# Mutating a minibinder against a doublecortin domain

The target was the doublecortin domain of mouse doublecortin domain-containing protein 2C.

Target sequence: KTILVYRNGDQFYVGRKFVFSRRRVANFEALLEQLTEQVEVPFGVRRLYTPTRGHPVLGLDALQTGGKYVAAGRERFKKLDYI

Starting binder sequence: SFLDYIDEQEEEGAELLRDANAYAKRAHRTAFRRLRKAVRAGASKAELLALIALIIAEAEKSLIEGEDPDEDIIFAFHVTIEKMKIIYEYLRSQ

Predicted starting complex, target first:
């Protein structure tokens, strides 16, 4: 699967392409760990949100190939024009 | 070396967080990774002191503004702040 990941609160952040498979990413926490290494969130990624409405992504099964998501730490989702 | 000192402080913090949840551990580790990255990049003493102060300020802001009352996560931010203060004073004394 391939997704684009933006950074919460930063409308100028260029979305980062993240490619993963269920063989290499066993669970949602492992995905958040790998995203933390790639997306510069000061204390790591805790949550993913949908970019327009800010709905929380609850697990790997909610992720779609070509999907766009917003990575956040502990703060709330901020409505911005990410895309 | 300074990198060895940083590693020792992170190891002490990680032991305190041994039973904490995944994000608590990730937050602690991420802060130390930021500091090591700057050291390896050749940042000056002044730049490293500024970065440590920034990490502390960001962690304090997260404790005030964070929306997750998770006890382990809050503890991890306190541990991180304490270790960063120790490293700050060490570096300043060099």

Every structure and effect reported here came from a computed model of the interface, not from measurement.

## 1. Tyr23→Ser and Leu63→Thr

In the presence of Tyr23→Ser and Leu63→Thr, predicted binding appeared greatly diminished, and the starting design remained the incumbent. Tyr23, on binder helix 2, had hydrogen-bonded to the backbone of target Phe43 and rested against Val45, Arg46 and Arg74. Leu63, on helix 3, had only grazed target Arg74. The mutant could not be placed reliably. Losing the ring seemed the likelier cause, but neither mutation was tested alone.

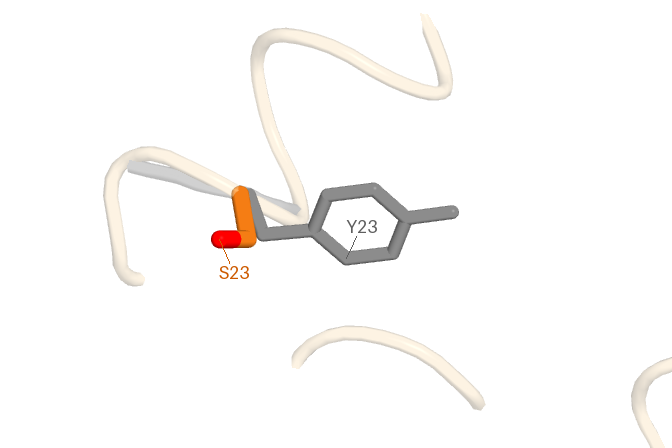
Binder Tyr23→Ser, with the old binder laid onto the new pose, the old side chain gray and the new orange; target residues, blue when drawn, are out of range. Dashes in these pictures mark polar contacts in a single prediction; the text goes by what most predictions agree on, which may be fewer bonds.

## 2. Ala27→Asn

The prediction for Ala27→Asn placed it far below the incumbent. This helix 2 alanine had just reached target Phe43, and with asparagine no dependable complex emerged. A larger, polar group was probably hard to accommodate beside the ring.

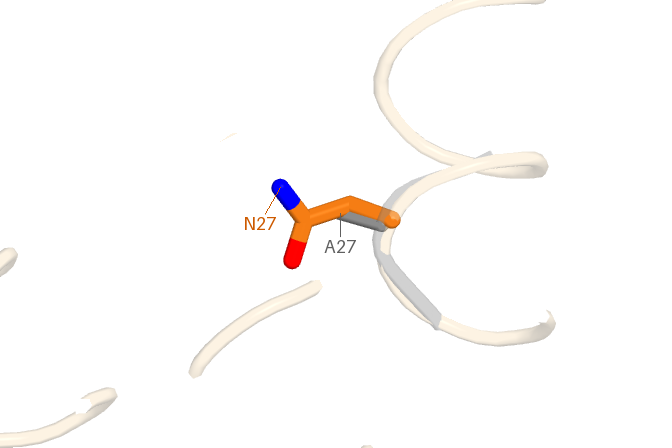
Binder Ala27→Asn, with the old binder superposed on the new pose and no target residue near enough to draw.

## 3. Ala59→Ile

For the Ala59→Ile mutant, modelled binding was much weaker than the incumbent's. Ala59, on helix 3, had set its methyl against target Phe43. The mutant's binding mode was uncertain, suggesting that a β-branched side chain crowded the ring.

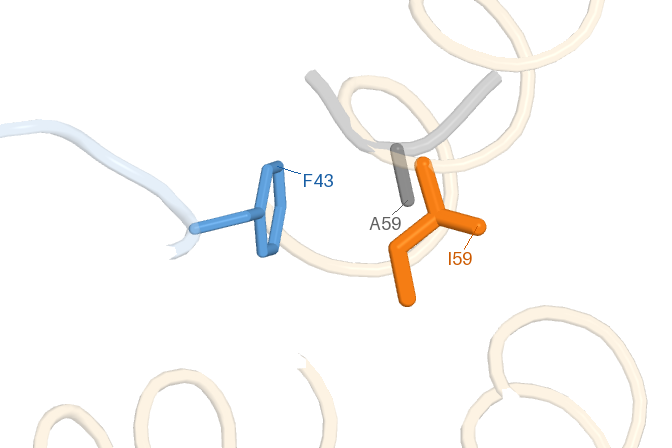
Binder Ala59→Ile beside target Phe43.

## 4. Glu58→Gln

Glu58→Gln probably improved binding slightly, according to the prediction, and the mutant became the incumbent. Both side chains leaned from helix 3 onto target Phe43, so that contact did not appear to need a charge. The contacts did not explain the small gain.

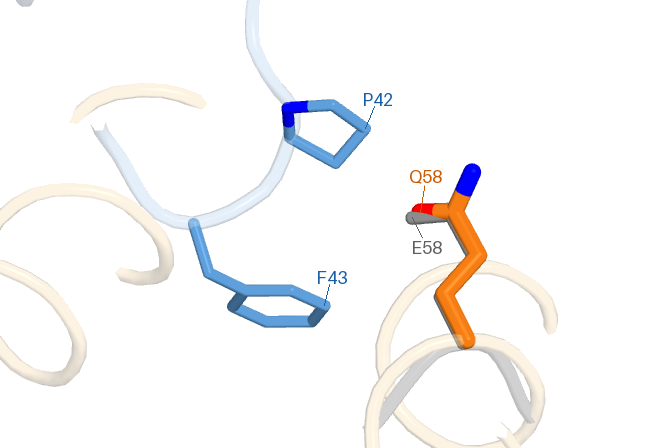
Binder Glu58→Gln with target Pro42 and Phe43.

## 5. Arg34→Leu and Ala59→Met

With Arg34→Leu and Ala59→Met, the predicted affinity fell. Arg34, on helix 2, had lain against target Pro42 and hydrogen-bonded to its backbone, whereas leucine only brushed Pro42 and Phe43. Met59 still met target Phe43, but binder Ile55 lost touch with it. New salt bridges from binder Arg33 to target Glu33 and Glu37 evidently did not compensate. Either mutation could have been responsible.

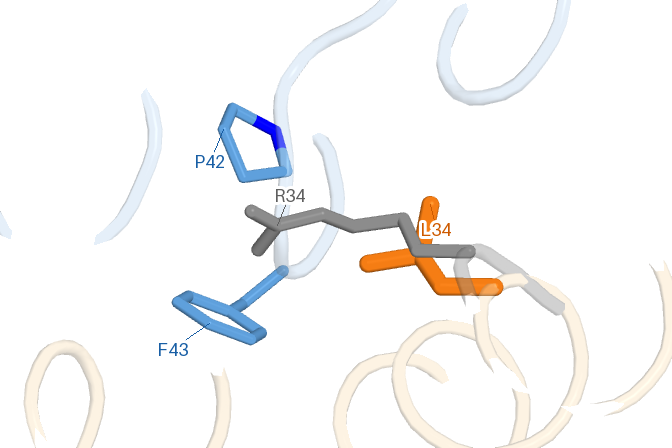
Binder Arg34→Leu with target Pro42 and Phe43.

## 6. Leu63→Asp and Ile73→Trp

With Leu63→Asp and Ile73→Trp present, computed binding appeared sharply reduced. Leu63 had made only glancing contact with target Arg74, while Ile73, on helix 4, had sat against Arg46 and Arg74. The model found no convincing arrangement for the pair of proteins. The indole may have crowded the arginines, or aspartate may have unsettled helix 3.

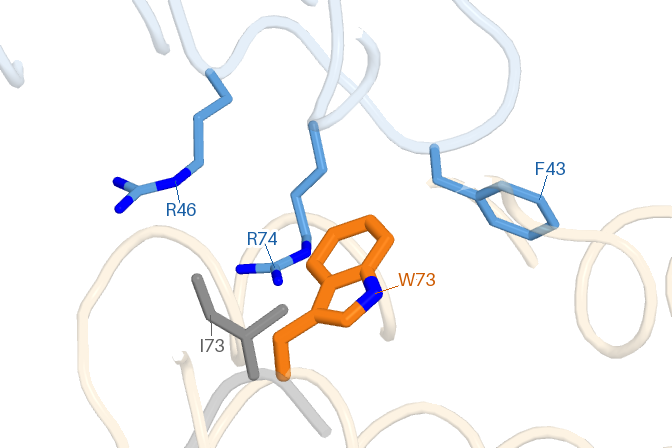
Binder Ile73→Trp with target Phe43, Arg46 and Arg74.

## 7. Thr30→Leu

Modelling put Thr30→Leu about level with the incumbent, and it was not kept. Threonine, on helix 2, had touched target Phe43 and Gly44; leucine retained only Phe43. Binder Tyr23 lost packing but gained a hydrogen bond to the target Gly44 backbone, and binder Arg33 paired with target Glu37. These changes may have cancelled out.

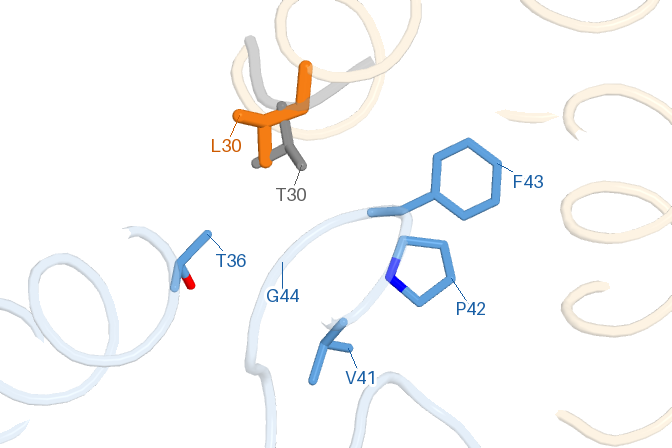
Binder Thr30→Leu among target Thr36, Val41, Pro42, Phe43 and Gly44.

## 8. Gly66→Trp

The Gly66→Trp mutant was assessed next, and its predicted binding was far weaker than the incumbent's. Gly66 lay in the loop between helices 3 and 4, just within reach of target Arg74. With tryptophan, the complex was poorly defined. The loop may have needed glycine's small size or its backbone freedom.

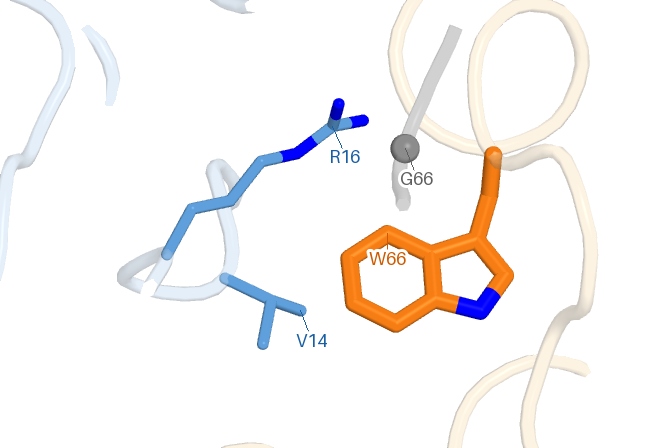
Binder Gly66→Trp near target Val14 and Arg16, with the old binder overlaid on the new pose.

## 9. Ser62→Met

Ser62→Met was predicted to improve binding, and it joined Gln58 in the incumbent. Ser62, on helix 3, had hydrogen-bonded to target Arg74 through both backbone and hydroxyl. Methionine kept the backbone bond and added packing against target Phe43, while binder Tyr23 traded contact with target Arg74 for Gly73. Covering more of the Phe43 ring was apparently worth more than the hydroxyl.

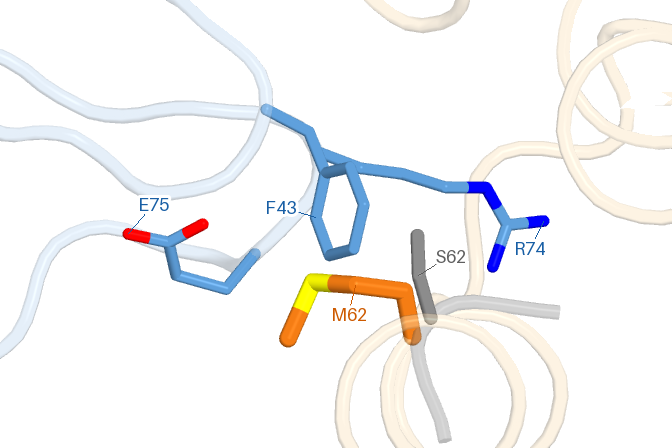
Binder Ser62→Met with target Phe43, Arg74 and Glu75.

## 10. Phe77→Met

With Phe77→Met, the binder's expected affinity fell steeply. From helix 4, the phenylalanine had contacted both target Phe43 and Arg74, and without it the model gave no trustworthy complex. Hydrophobicity alone seemed insufficient, perhaps because a flat, rigid ring suits aromatic and arginine neighbours better than a flexible thioether does.

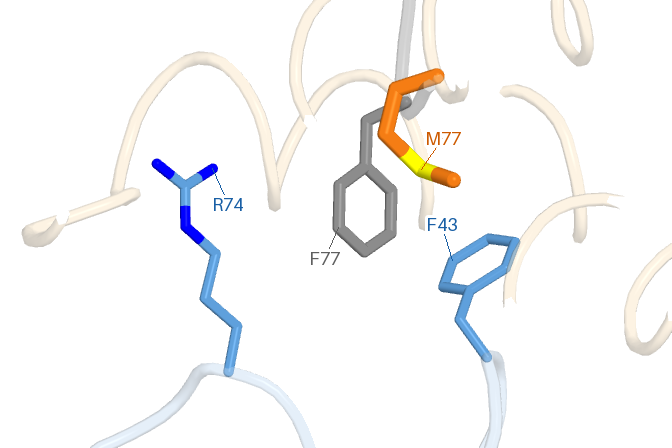
Binder Phe77→Met with target Phe43 and Arg74.

## 11. Arg26→Val

In the presence of Arg26→Val, modelled binding appeared severely diminished. Arg26, on helix 2, had formed salt bridges with target Glu29 and Glu33, hydrogen-bonded to the backbones of Glu29 and Val45, and lain along Leu32, Glu33, Thr36 and Gly44. Valine offered neither the reach, the charge nor the donors, which plausibly explained why the binder found no clear position.

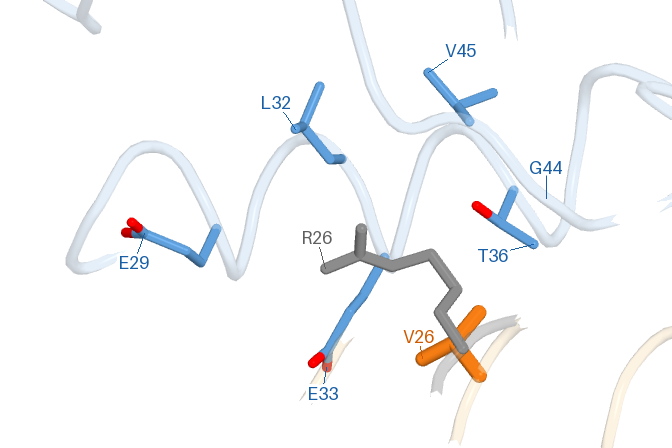
Binder Arg26→Val with target Glu29, Leu32, Glu33, Thr36, Gly44 and Val45.

## 12. Arg26→Trp and Phe77→Trp

The calculation ranked Arg26→Trp with Phe77→Trp far below the incumbent. No reliable interface was available to inspect. An indole could not reproduce the salt bridges from Arg26 to target Glu29 and Glu33, and at binder position 77 it may have been too large beside target Phe43 and Arg74. The separate costs remained unknown.

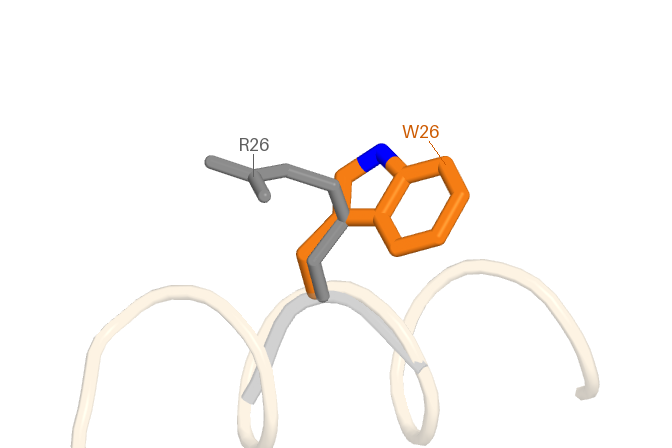
Binder Arg26→Trp, with the old binder superposed on the new pose and no target residue within drawing range.

## 13. Glu67→Asp

For the Glu67→Asp mutant, computed binding was weaker than the incumbent's. The loop glutamate had packed and formed a salt bridge with target Arg76. Aspartate kept both interactions and also paired with target Arg47, while binder Glu65 reached target Lys78. However, binder Tyr23 lost its packing against target Phe43, and binder Thr30 left target Thr36 and Gly44. The shorter side chain may have drawn the loop inward at the expense of helix 2.

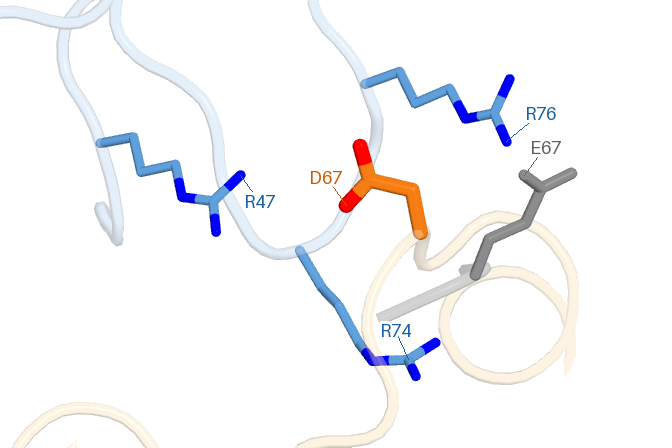
Binder Glu67→Asp with target Arg47, Arg74 and Arg76.

## 14. Ala59→Phe

Ala59→Phe probably impaired binding severely, judging by the model. A ring replaced the methyl next to target Phe43, and the binder's placement became doubtful. Together with the isoleucine result, this suggested a tight space. Flexible methionine had preserved a complex, though only in a double mutant that also fared worse.

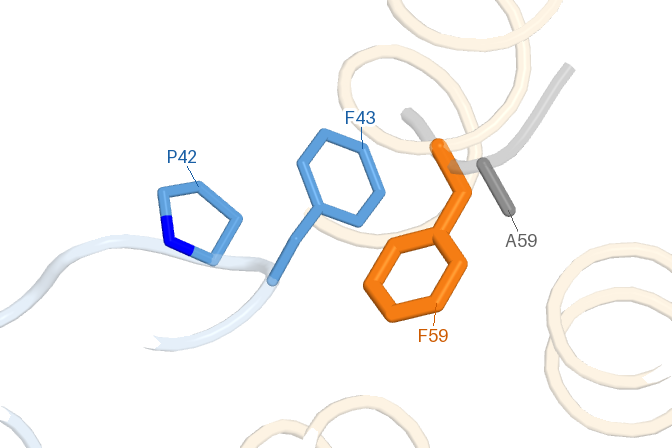
Binder Ala59→Phe with target Pro42 and Phe43.

## 15. Arg26→His

With Arg26→His, the predicted affinity dropped sharply. As with valine, no credible binding mode remained. Histidine is polar but short and mostly neutral, so it presumably could not span target Glu29, Glu33 and the Val45 backbone as arginine had.

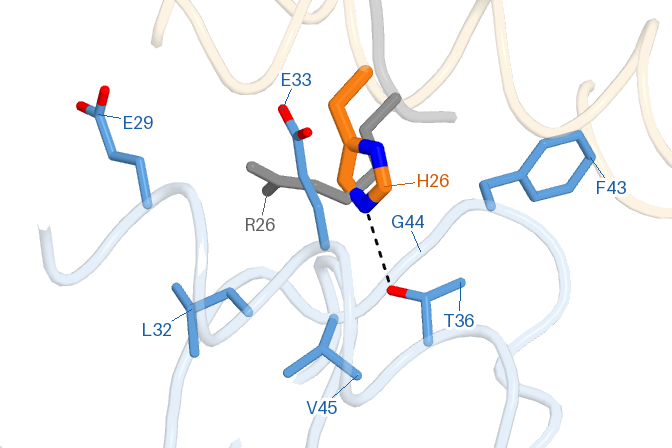
Binder Arg26→His with nearby target residues, including Glu29, Glu33, Phe43 and Val45.

## 16. Met62→Glu

In the presence of Met62→Glu, predicted binding appeared essentially unaffected, and methionine stayed. Glutamate preserved the packing against target Phe43 and the backbone hydrogen bond to Arg74, adding a salt bridge to that arginine. Binder Ile55 and Ile73 lost contact with target Phe43 and Arg46, respectively, perhaps offsetting the gain. Reaching the ring seemed to matter more here than charge.

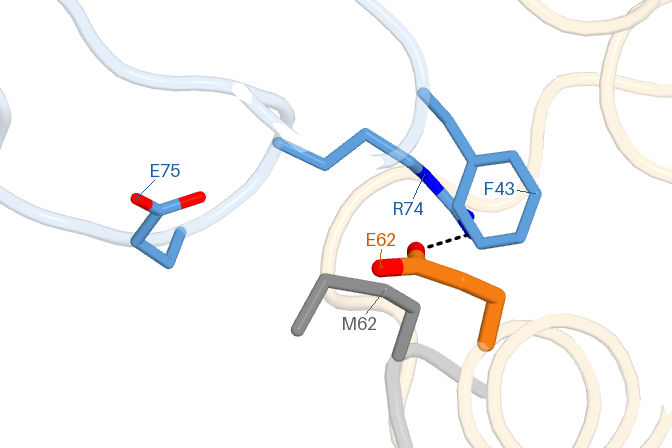
Binder Met62→Glu with target Phe43, Arg74 and Glu75.

## 17. Arg34→Thr

Modelling placed Arg34→Thr far below the incumbent. Threonine lost the hydrogen bond to the target Pro42 backbone and scarcely reached that residue. Binder Tyr23 and Thr30 also shed packing, despite new contacts from binder Ala22 and Leu63. Leucine had missed the same bond, suggesting that arginine's long reach helped pin down this end of helix 2.

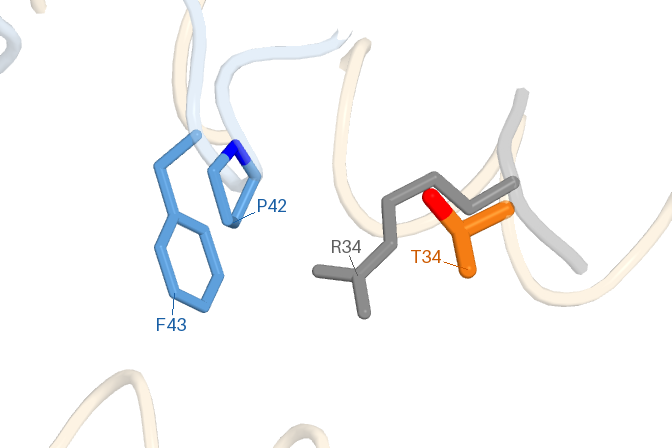
Binder Arg34→Thr with target Pro42 and Phe43.

## 18. Thr30→Lys

The Thr30→Lys mutant was expected to bind much more weakly than the incumbent. Threonine had nestled against target Thr36, Phe43 and Gly44, whereas lysine left the complex unresolved. Since leucine had been tolerated, burying a charge seemed a likelier problem than losing the hydroxyl.

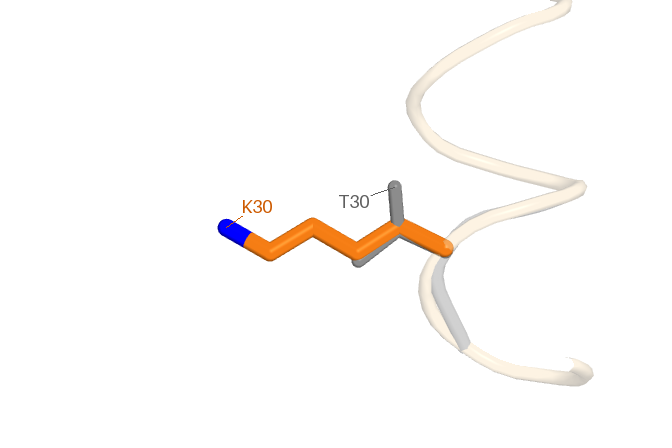
Binder Thr30→Lys, with the old binder overlaid on the new pose and no target residue close enough to show.

## 19. Gln58→Glu and Ile73→Glu

Gln58→Glu with Ile73→Glu was predicted to improve binding, and both were carried forward. The restored Glu58 still rested on target Phe43. Glu73 stayed against target Arg46 and formed salt bridges with Arg46 and Arg74, while binder Asp68 gave up its bridge to Arg46. Binder Tyr23 and Met62 gained packing against target Arg74. Because glutamine had earlier been slightly preferred at position 58, the new carboxylate beside the arginines was the likelier source of the gain, although it was never tested alone.

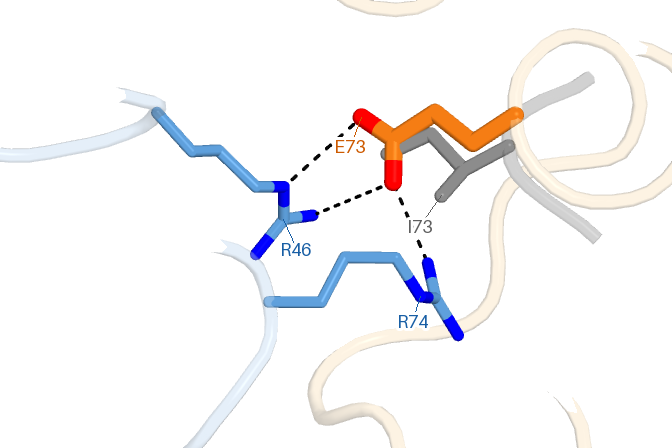
Binder Ile73→Glu with target Arg46 and Arg74.

## The best design and what the target wanted

The best design differed from the start by Ser62→Met and Ile73→Glu. Its predicted binding was far better, and its interface was modelled with confidence.

Final sequence: SFLDYIDEQEEEGAELLRDANAYAKRAHRTAFRRLRKAVRAGASKAELLALIALIIAEAEKMLIEGEDPDEDEIFAFHVTIEKMKIIYEYLRSQ

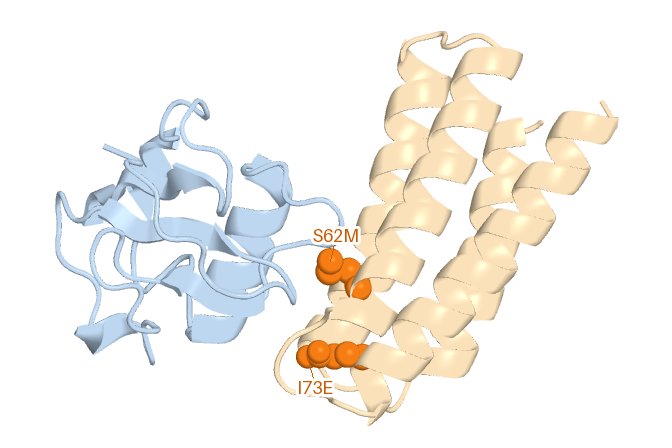
The final complex, with the target pale blue, the binder pale orange and the changed side chains, Met62 and Glu73, as orange spheres.

The predictions favored a close-fitting pocket around target Phe43, lined by binder Tyr23, Thr30, Ala31, Ile55, Glu58, Ala59, Met62 and Phe77. They preferred small residues at binder positions 27 and 59, an uncharged one at 30, phenylalanine at 77, and a side chain long enough to reach the ring at 62.

Around that pocket, they favored binder Arg26 against target Glu29 and Glu33, and binder Arg34 on the target Pro42 backbone. The target's basic patch of Arg46, Arg47, Arg74 and Arg76 was best met by binder Glu67, Asp68 and Glu73, with Gly66 retained in the loop.

The predictions argued against crowding the pocket, replacing binder Arg26 or Arg34, putting lysine at position 30 or bulk at 66, and shortening Glu67. Extra salt bridges brought no predicted benefit in mutants that also lost packing around target Phe43.